Researcher: The target is the Fec operon regulator FecR, from Oxalobacteraceae.

Target sequence: MQAGDGSVSAGSARFNIRLFGQEVCVTCLAGRLRVVQNGNDAELAAGEQLRYRPAHFGIARAVRAGEVSAWRQRLLVFKQSTLAEVVDEVNRYRPGKLILNNDVLGKARVQASFSLDRLDDVIALIQDAYGARVTRLPGGIVLFG

Starting binder: SEIADVVEQFAEGAREGQSLEGNIDLSAVSRRDQRELRRQLERLARRLRRRGWALRVRQERDEMSVVLRPLN

Modelled complex:
């Protein structure tokens, strides 16, 4: 709830947006830029960038000392990780198993975040952003070819 | 498009009185998709005006300049 008009002029922010396939890469060039979606937010200081898709919008947060909340502790955040590394980390938390059956796909670079409560968003990322075929097997096993 | 959605979300996340300006690099975007993006941003500009935002877009080759300012 905002109270009163103790307004401080917010400065300007400068940004760059670039499209890589279906993913949008946002870079903050000056000031601070806030991106909000579905109860998540990321604040980008100058020199920071975020990469995401609108339907599976994951926000990599700039790290600030002492900014921790219970919901933020439930995110897996990847900054320039390979897709193979992303899948390995997700498999530590997800029931079932995601399997990359394509070495080229596994080397793709990823900057994204995923809620521990919605880790299947990784499946949509792999399918939509990298064009992988998806085979679903019993026990929550998912193969990407 | 994803880019138009991002621009709209900048307005949603902006602090009171904040101006935003930047560029969209379209070098990896087809001419057809660039025209569609421009149309989407024009529609967004009309919606944002009703919400107190001026969105101005100019394109030169494969680069689009974007300015988003609160209507005072």
């Amino acid at each position: 709830m905002q109270a009163g008009d103790g307004s401080v002029s917010a400065g300007s922010a400068r940004f760059n947006i670039r499209l890589f396939g279906q993913e949008v890469c946002v870079t903050c060039l000056a000031g601070r830029l806030r991106v909000v979606q579905n109860g998540n937010d990321a604040e980008l200081a100058a020199g920071e960038q975020l990469r995401y898709r609108p339907a599976h919008f994951g926000i990599a947060r700039a790290v600030r000392a002492g900014e921790v909340s219970a919901w933020r502790q439930r995110l897996l955040v990847f900054k320039q990780s390979t897709l193979a590394e992303v899948v390995d980390e997700v498999n530590r938390y997800r029931p079932g198993k995601l399997i990359l059956n394509n070495d080229v796909l596994g080397k793709a670079r990823v900057q994204a975040s995923f809620s521990l409560d919605r880790l299947d968003d990784v499946i949509a990322l792999i399918q939509d952003a990298y064009g992988a075929r998806v085979t679903r097997l019993p026990g929550g096993i998912v193969l990407f070819g | 498009s994803e880019i138009a959605d991002v621009v709209e979300q900048f307005a949603e996340g902006a602090r009171e009185g904040q101006s935003l300006e930047g560029n969209i690099d379209l070098s990896a975007v087809s001419r057809r998709d660039q025209r569609e993006l421009r149309r989407q941003l024009e529609r967004l500009a009309r919606r944002l005006r009703r919400r107190g935002w001026a969105l101005r877009v100019r394109q030169e080759r494969d680069e689009m300049s974007v300015v988003l300012r609160p209507l005072n």

Modeller: Every structure and effect here is computed, not measured, and reflects how a predicted interface is rated.

Researcher: What do V6A and G13F do in the binder's first helix? V6 rests on target V24 and Y52, while G13 grazes target R34 and V36.

Modeller: Predicted binding is about unchanged, so the starting design remains the reference. A6 only brushes target Y52, while F13 lies against target R34 and V36. Packing gained at one site may offset packing lost at the other.

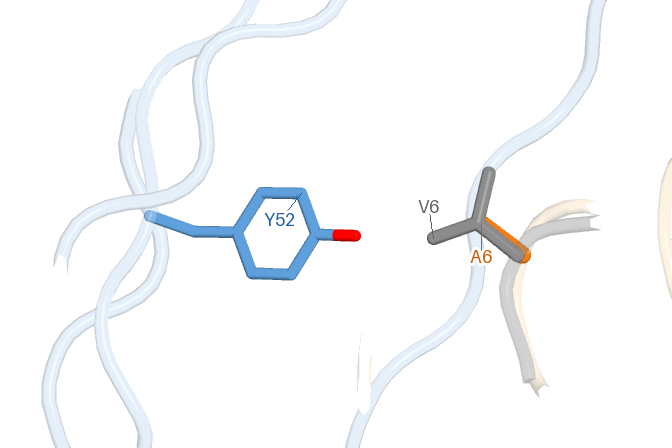
V6A near target Y52, with the old side chain gray, the new one orange and target residues blue. Each close-up shows one of several predicted models, with close polar atoms joined by dashes; some don't hold up in repeat predictions, and the text doesn't count them.

Researcher: What about R15Q, E16Y and Q18T? Binder R15 forms a salt bridge with target E43, E16 grazes target A10, and loop residue Q18 hydrogen-bonds to the target's R32 backbone.

Modeller: This mutant is predicted to diminish binding. Q15 and Y16 find no lasting partner, and T18 sits against target G11. Losing the salt bridge and hydrogen bond is a likely cost.

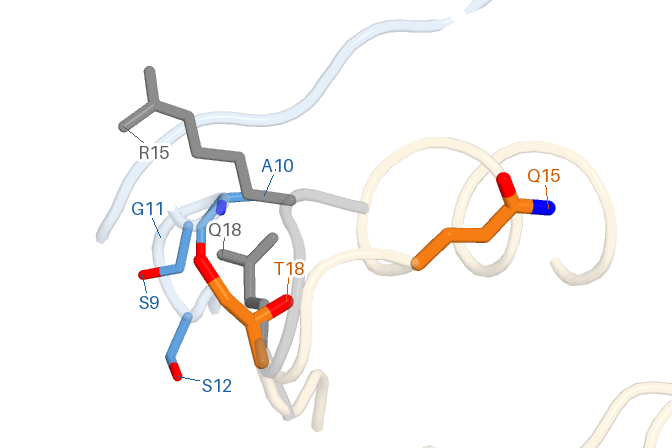
Q18T and R15Q with target S9 through S12.

Researcher: And G13I with R61D? G13 lightly touches target R34 and V36, and R61, in a binder loop, has no steady target contact.

Modeller: The pair is predicted to boost binding and becomes the reference. I13 merely brushes target L33 and D61 has no stable partner, so their contacts don't explain the gain. The binder shifts, however, bringing its E2 against target G21 and its D5 against target Y52, which may help.

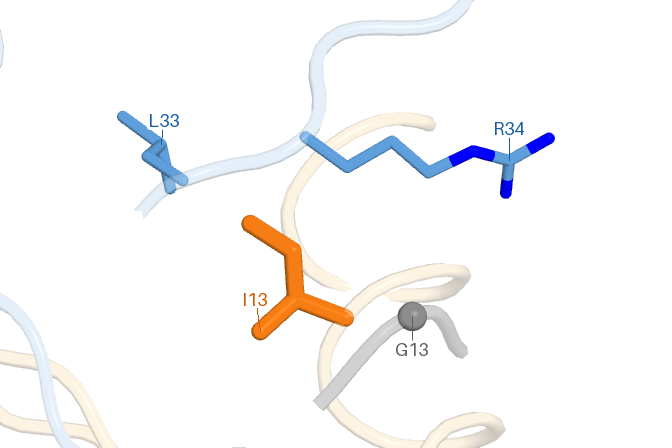
G13I beside target L33 and R34.

Researcher: Next are E2R, I13G and G22A. Helix residue E2 touches target L19 and G21 and hydrogen-bonds to the F20 and G21 backbone. I13 grazes target L33, and G22, in the binder's first strand, grazes target F15.

Modeller: Together they are predicted to boost binding, and this mutant, still carrying D61, becomes the reference. R2 lies along target L19, G21 and Q22, keeping the G21 hydrogen bond. G13 has no steady contact, while A22 and binder Q9 now meet target F15. Alanine's methyl plausibly fills space against that ring and suits a strand better than glycine, but no single change can take the credit.

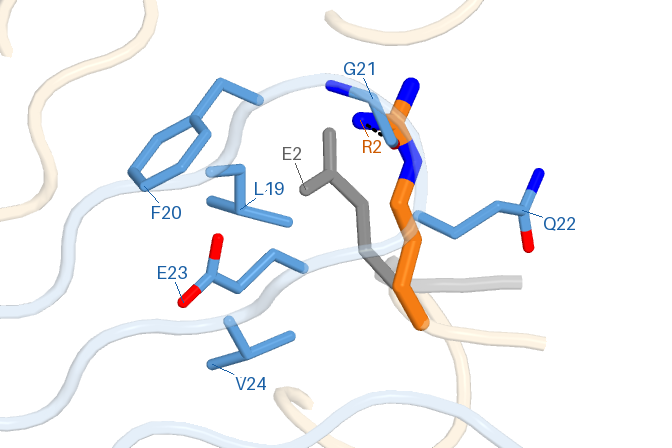
E2R with target L19 through V24.

Researcher: How do E12D and I24M fare? Helix residue E12 leans on target V36, and strand residue I24 on target I17.

Modeller: They are predicted to diminish binding sharply. The binder cannot be placed reliably, so its new contacts are unknown. Branched isoleucine may support the strand better than flexible methionine, and aspartate may be too short to reach target V36.

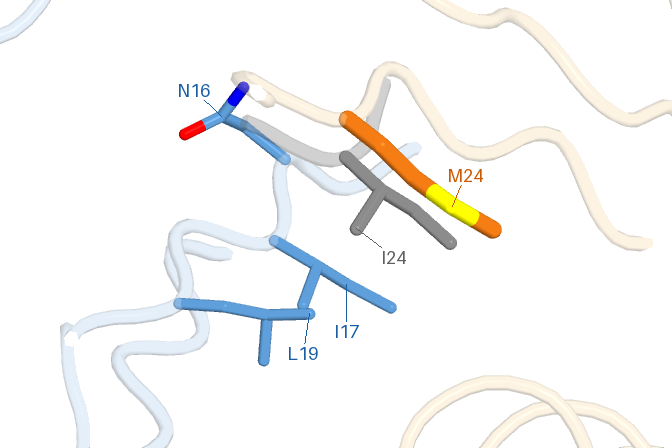
I24M with target N16, I17 and L19.

Researcher: What of R2F, A22G and E42L? R2 hydrogen-bonds to target G21, A22 contacts target F15, and E42, in the binder's second helix, has no regular target partner.

Modeller: These changes are predicted to diminish binding. F2 still touches target L19 and Q22, but the hydrogen bond is gone, and G22 hardly reaches target F15. Either loss could matter. L42 stays out of contact.

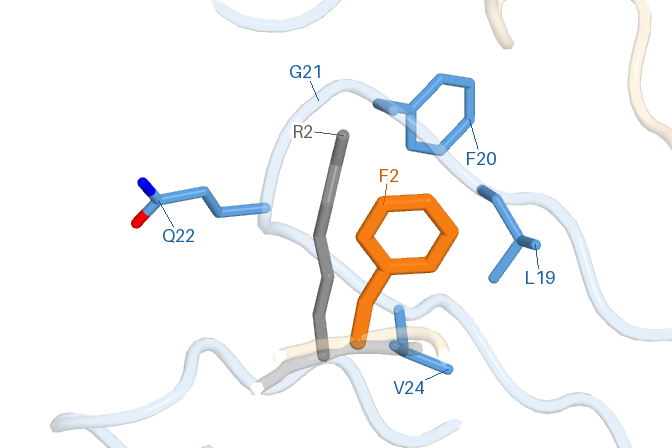
R2F near target L19, G21 and Q22.

Researcher: Consider Q9E, E16V and E21D. Q9 touches target F15 and hydrogen-bonds to the R34 and V36 backbone. E16 forms a salt bridge with target R34. Strand residue E21 pairs with the backbone of target A13 and F15 and rests on R14.

Modeller: The combination is predicted to diminish binding greatly. The binder shifts, E9 takes over the salt bridge to target R34, and V16 loses contact, while D21 keeps the pairing. Glutamate lacks glutamine's amide donor, which probably costs position 9 its hydrogen bonds to the target backbone.

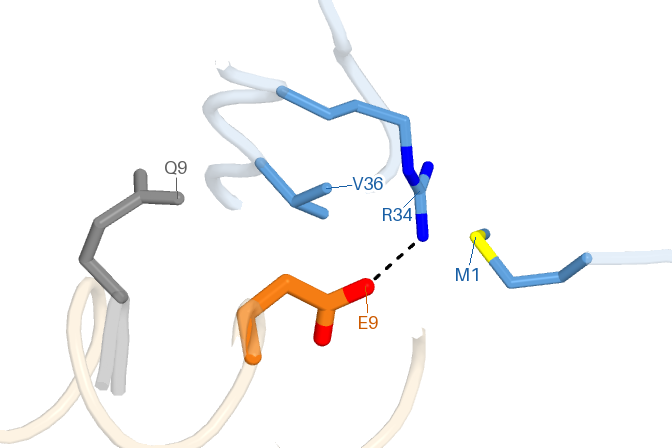
Q9E with target R34 and V36.

Researcher: What if E21D comes with E16L and Q18I? E21 and E16 make those same contacts, and Q18 lies against target G11 and S12 while bonding to the R32 backbone.

Modeller: This too is predicted to diminish binding, though less severely. L16 only skims target S9 and R34, I18 keeps the packing without the hydrogen bond, and D21 stays paired. Hydrophobic side chains seem poor substitutes for those polar links, although D21 could contribute.

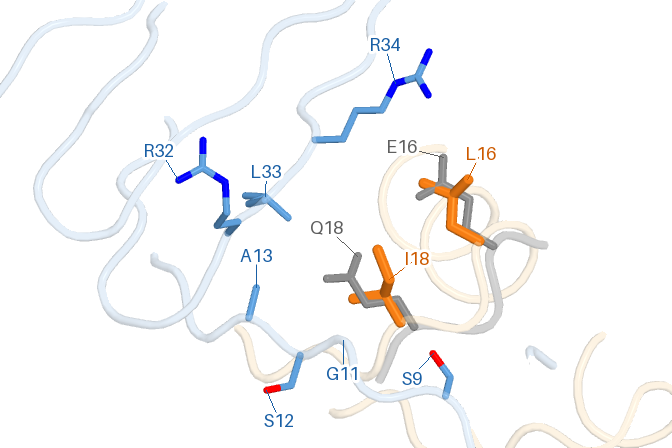
Q18I and E16L with target G11, S12, R32 and R34.

Researcher: And E21M, A22L and V29A? E21 pairs with the target strand, A22 sits on target F15, and loop residue V29 touches target L19.

Modeller: They are predicted to diminish binding severely, leaving no dependable bound arrangement. Leucine may be too bulky where alanine fits against target F15, but the other changes cannot be excluded.

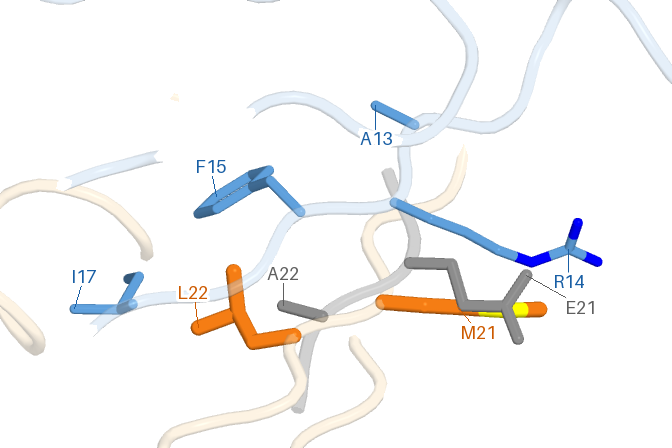
E21M and A22L with target A13, R14, F15 and I17.

Researcher: How about V6Y and Q9M? V6 nestles among target I17, L19 and V24, and Q9 bonds to the backbone of target R34 and V36.

Modeller: The pair is predicted to diminish binding steeply. Y6 retains target L19 and V24, and M9 reaches target F15, I17 and L33. That hydrophobic contact apparently cannot replace glutamine's hydrogen bonds, and tyrosine may crowd the helix. Binder D5 also loses target Q37.

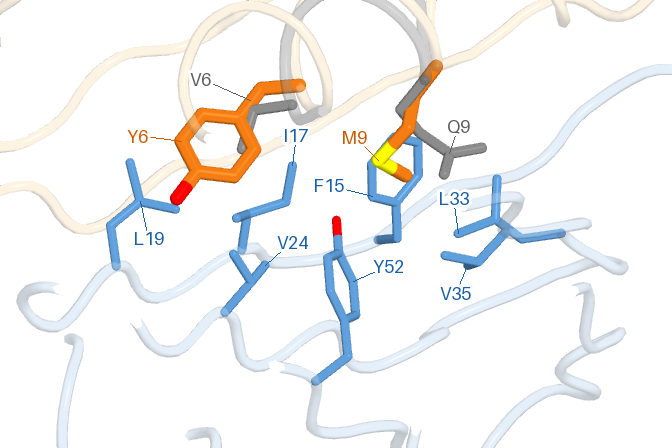
Q9M and V6Y among target F15, I17, L19, V24 and L33.

Researcher: What happens with E21K and A28V? E21 rests on target R14, and loop residue A28 on target F20.

Modeller: This mutant is predicted to diminish binding by a wide margin. K21 keeps its pairing and packing but puts a positive charge beside target R14, which may repel it. V28 leaves target F20 and just brushes L19. Binder R2 and D5 also lose their hydrogen bonds.

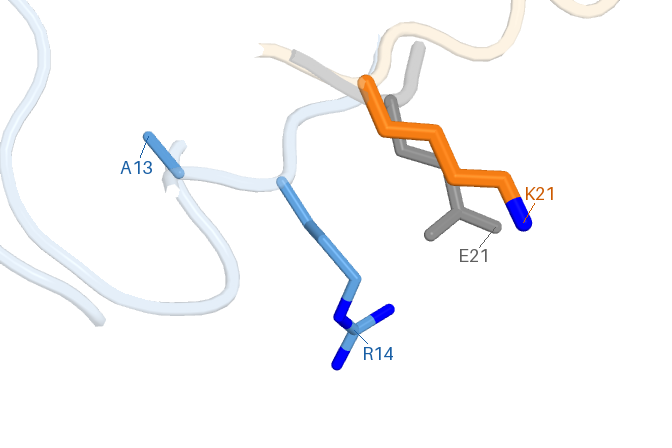
E21K beside target A13 and R14.

Researcher: Take L20M and D25Q, both in the binder's first strand. L20 contacts target F15. D25 pairs with target I17 and L19, touches R18 and hydrogen-bonds to W71.

Modeller: Predicted binding holds about level, and the reference stays. M20 still meets target F15. Q25 keeps target I17 and R18 but loses the L19 and W71 links, suggesting that those are dispensable here.

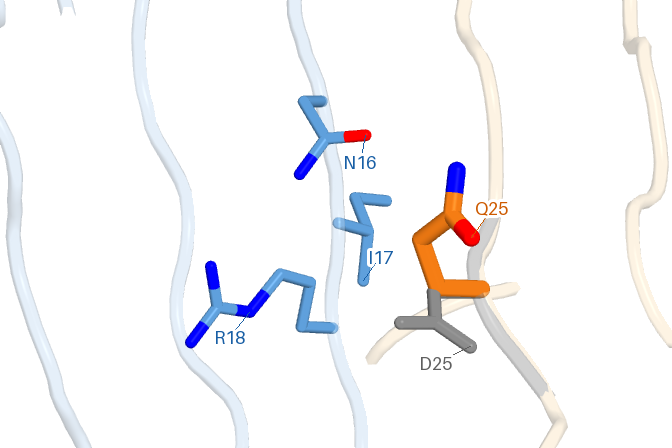
D25Q with target N16, I17 and R18.

Researcher: And S19D with E21L? S19 pairs with target G11 and A13, and E21 with target A13 and F15.

Modeller: Little difference in binding is predicted, so neither is carried forward. D19 keeps the bond to target A13, though not G11, and L21 preserves its pairing and its contact with target R14. Backbone hydrogen bonds need no particular side chain, which may explain this tolerance.

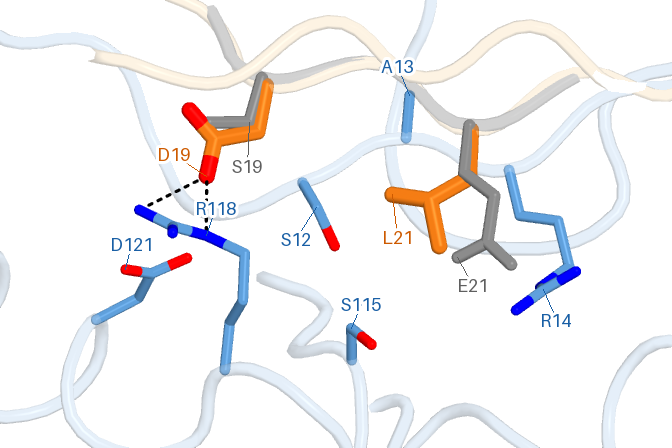
E21L and S19D with target S12, A13 and R14.

Researcher: What do A22L and I24A do? A22 sits against target F15, and I24 against target I17.

Modeller: They are predicted to diminish binding drastically, with no trustworthy placement of the binder. A plausible reading is too much bulk at 22 and too little at 24. Both mutants containing A22L behave this way, but neither isolates it.

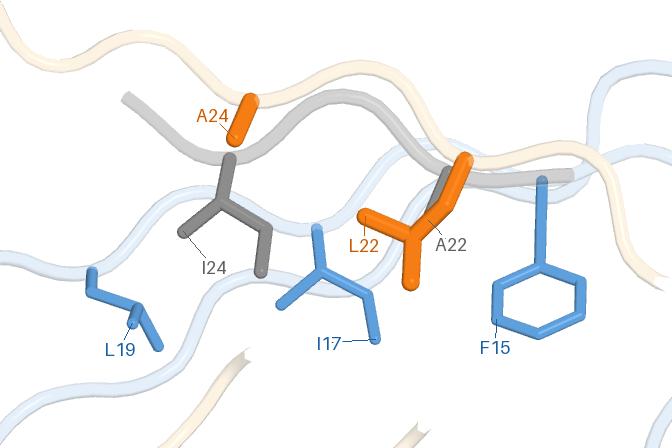
I24A and A22L with target F15, I17 and L19.

Researcher: What about R2Y, N23K and I24Q? R2 bonds to target G21, N23 pairs with the backbone of target F15 and I17, and I24 leans on target I17.

Modeller: Again the changes are predicted to diminish binding heavily, and the complex is too uncertain to read. Polar glutamine may suit the hydrophobic target I17 poorly, though the other changes could share the blame.

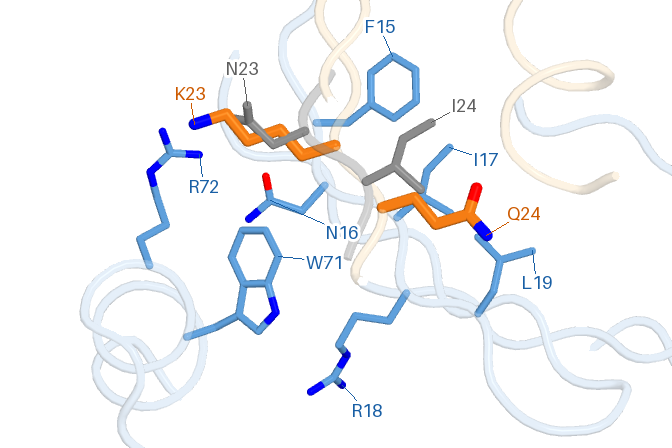
N23K and I24Q with target F15 through L19.

Researcher: How do V6I and Q9L compare with the reference? V6 contacts target I17, L19 and V24, while Q9 touches target F15 and bonds to R34 and V36.

Modeller: They are predicted to diminish binding. I6 keeps target I17 and L19 but loses V24, and L9 settles on target V35. Leucine's side chain cannot hydrogen-bond, so the missing amide is again a likely cause.

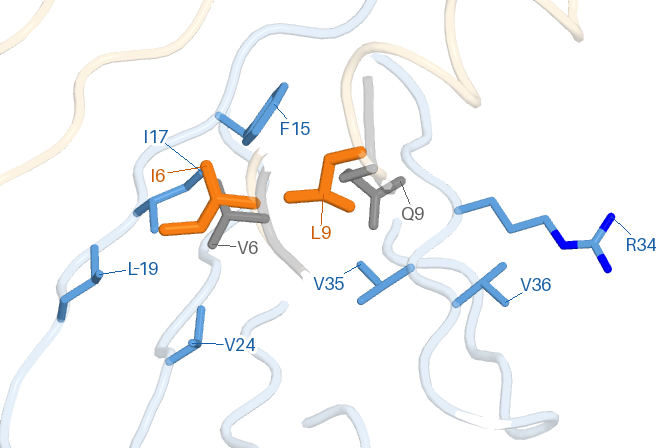
Q9L and V6I with target I17, L19, V24 and V35.

Researcher: And E12K, Q18F and S19T? E12 rests on target V36, Q18 bonds to target R32, and S19 pairs with target G11 and A13.

Modeller: This set is predicted to diminish binding. K12 still touches target V36 but sits near the positive R34. F18 contacts target G11 without the R32 bond, and T19 stays paired. Charge repulsion and the lost hydrogen bond may both contribute.

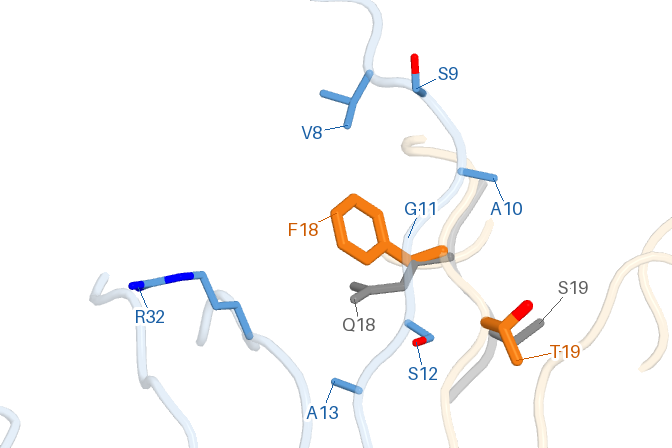
Q18F and S19T with target G11, S12, A13 and R32.

Researcher: Which design is best overall?

Modeller: The one carrying E2R, G22A and R61D, which together are predicted to boost binding greatly over the start, with a confidently modelled interface.

Final binder: SRIADVVEQFAEGAREGQSLEANIDLSAVSRRDQRELRRQLERLARRLRRRGWALRVRQEDDEMSVVLRPLN

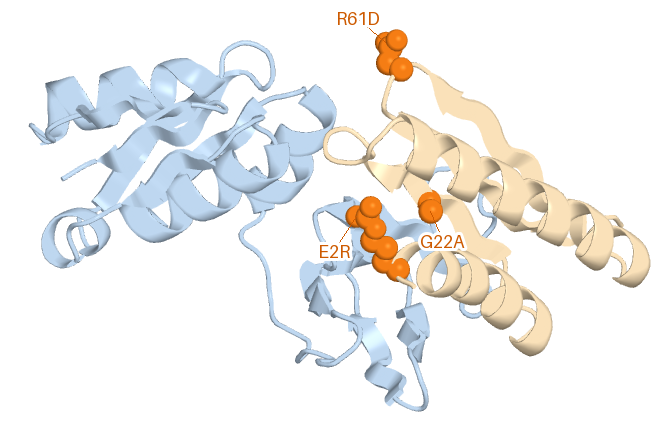
The final complex, with the target pale blue, the binder pale orange and side chains that differ from the start as orange spheres.

Researcher: What does this target want from a binder?

Modeller: The predictions favor a binder strand, residues 19 to 25, paired by its backbone along target G11 to L19. They favor small alanine at 22 against target F15 and branched, hydrophobic isoleucine at 24 against target I17, with binder A28 and V29 covering target F20 and L19.

On the binder's helix and adjoining loop, they favor compact valine at 6 and polar partners elsewhere: arginine at 2 by target G21, aspartate at 5 by target Q37, glutamines at 9 and 18 bonding to the target backbone, and glutamates at 12 and 16 near target V36 and R34.

They disfavor bulk at binder position 22, replacing I24 or either glutamine, and lysine near target R14 or R34. Binder positions 19, 20, 21 and 25 tolerate some substitutions. Because every mutant combines changes, each single-position preference remains an inference.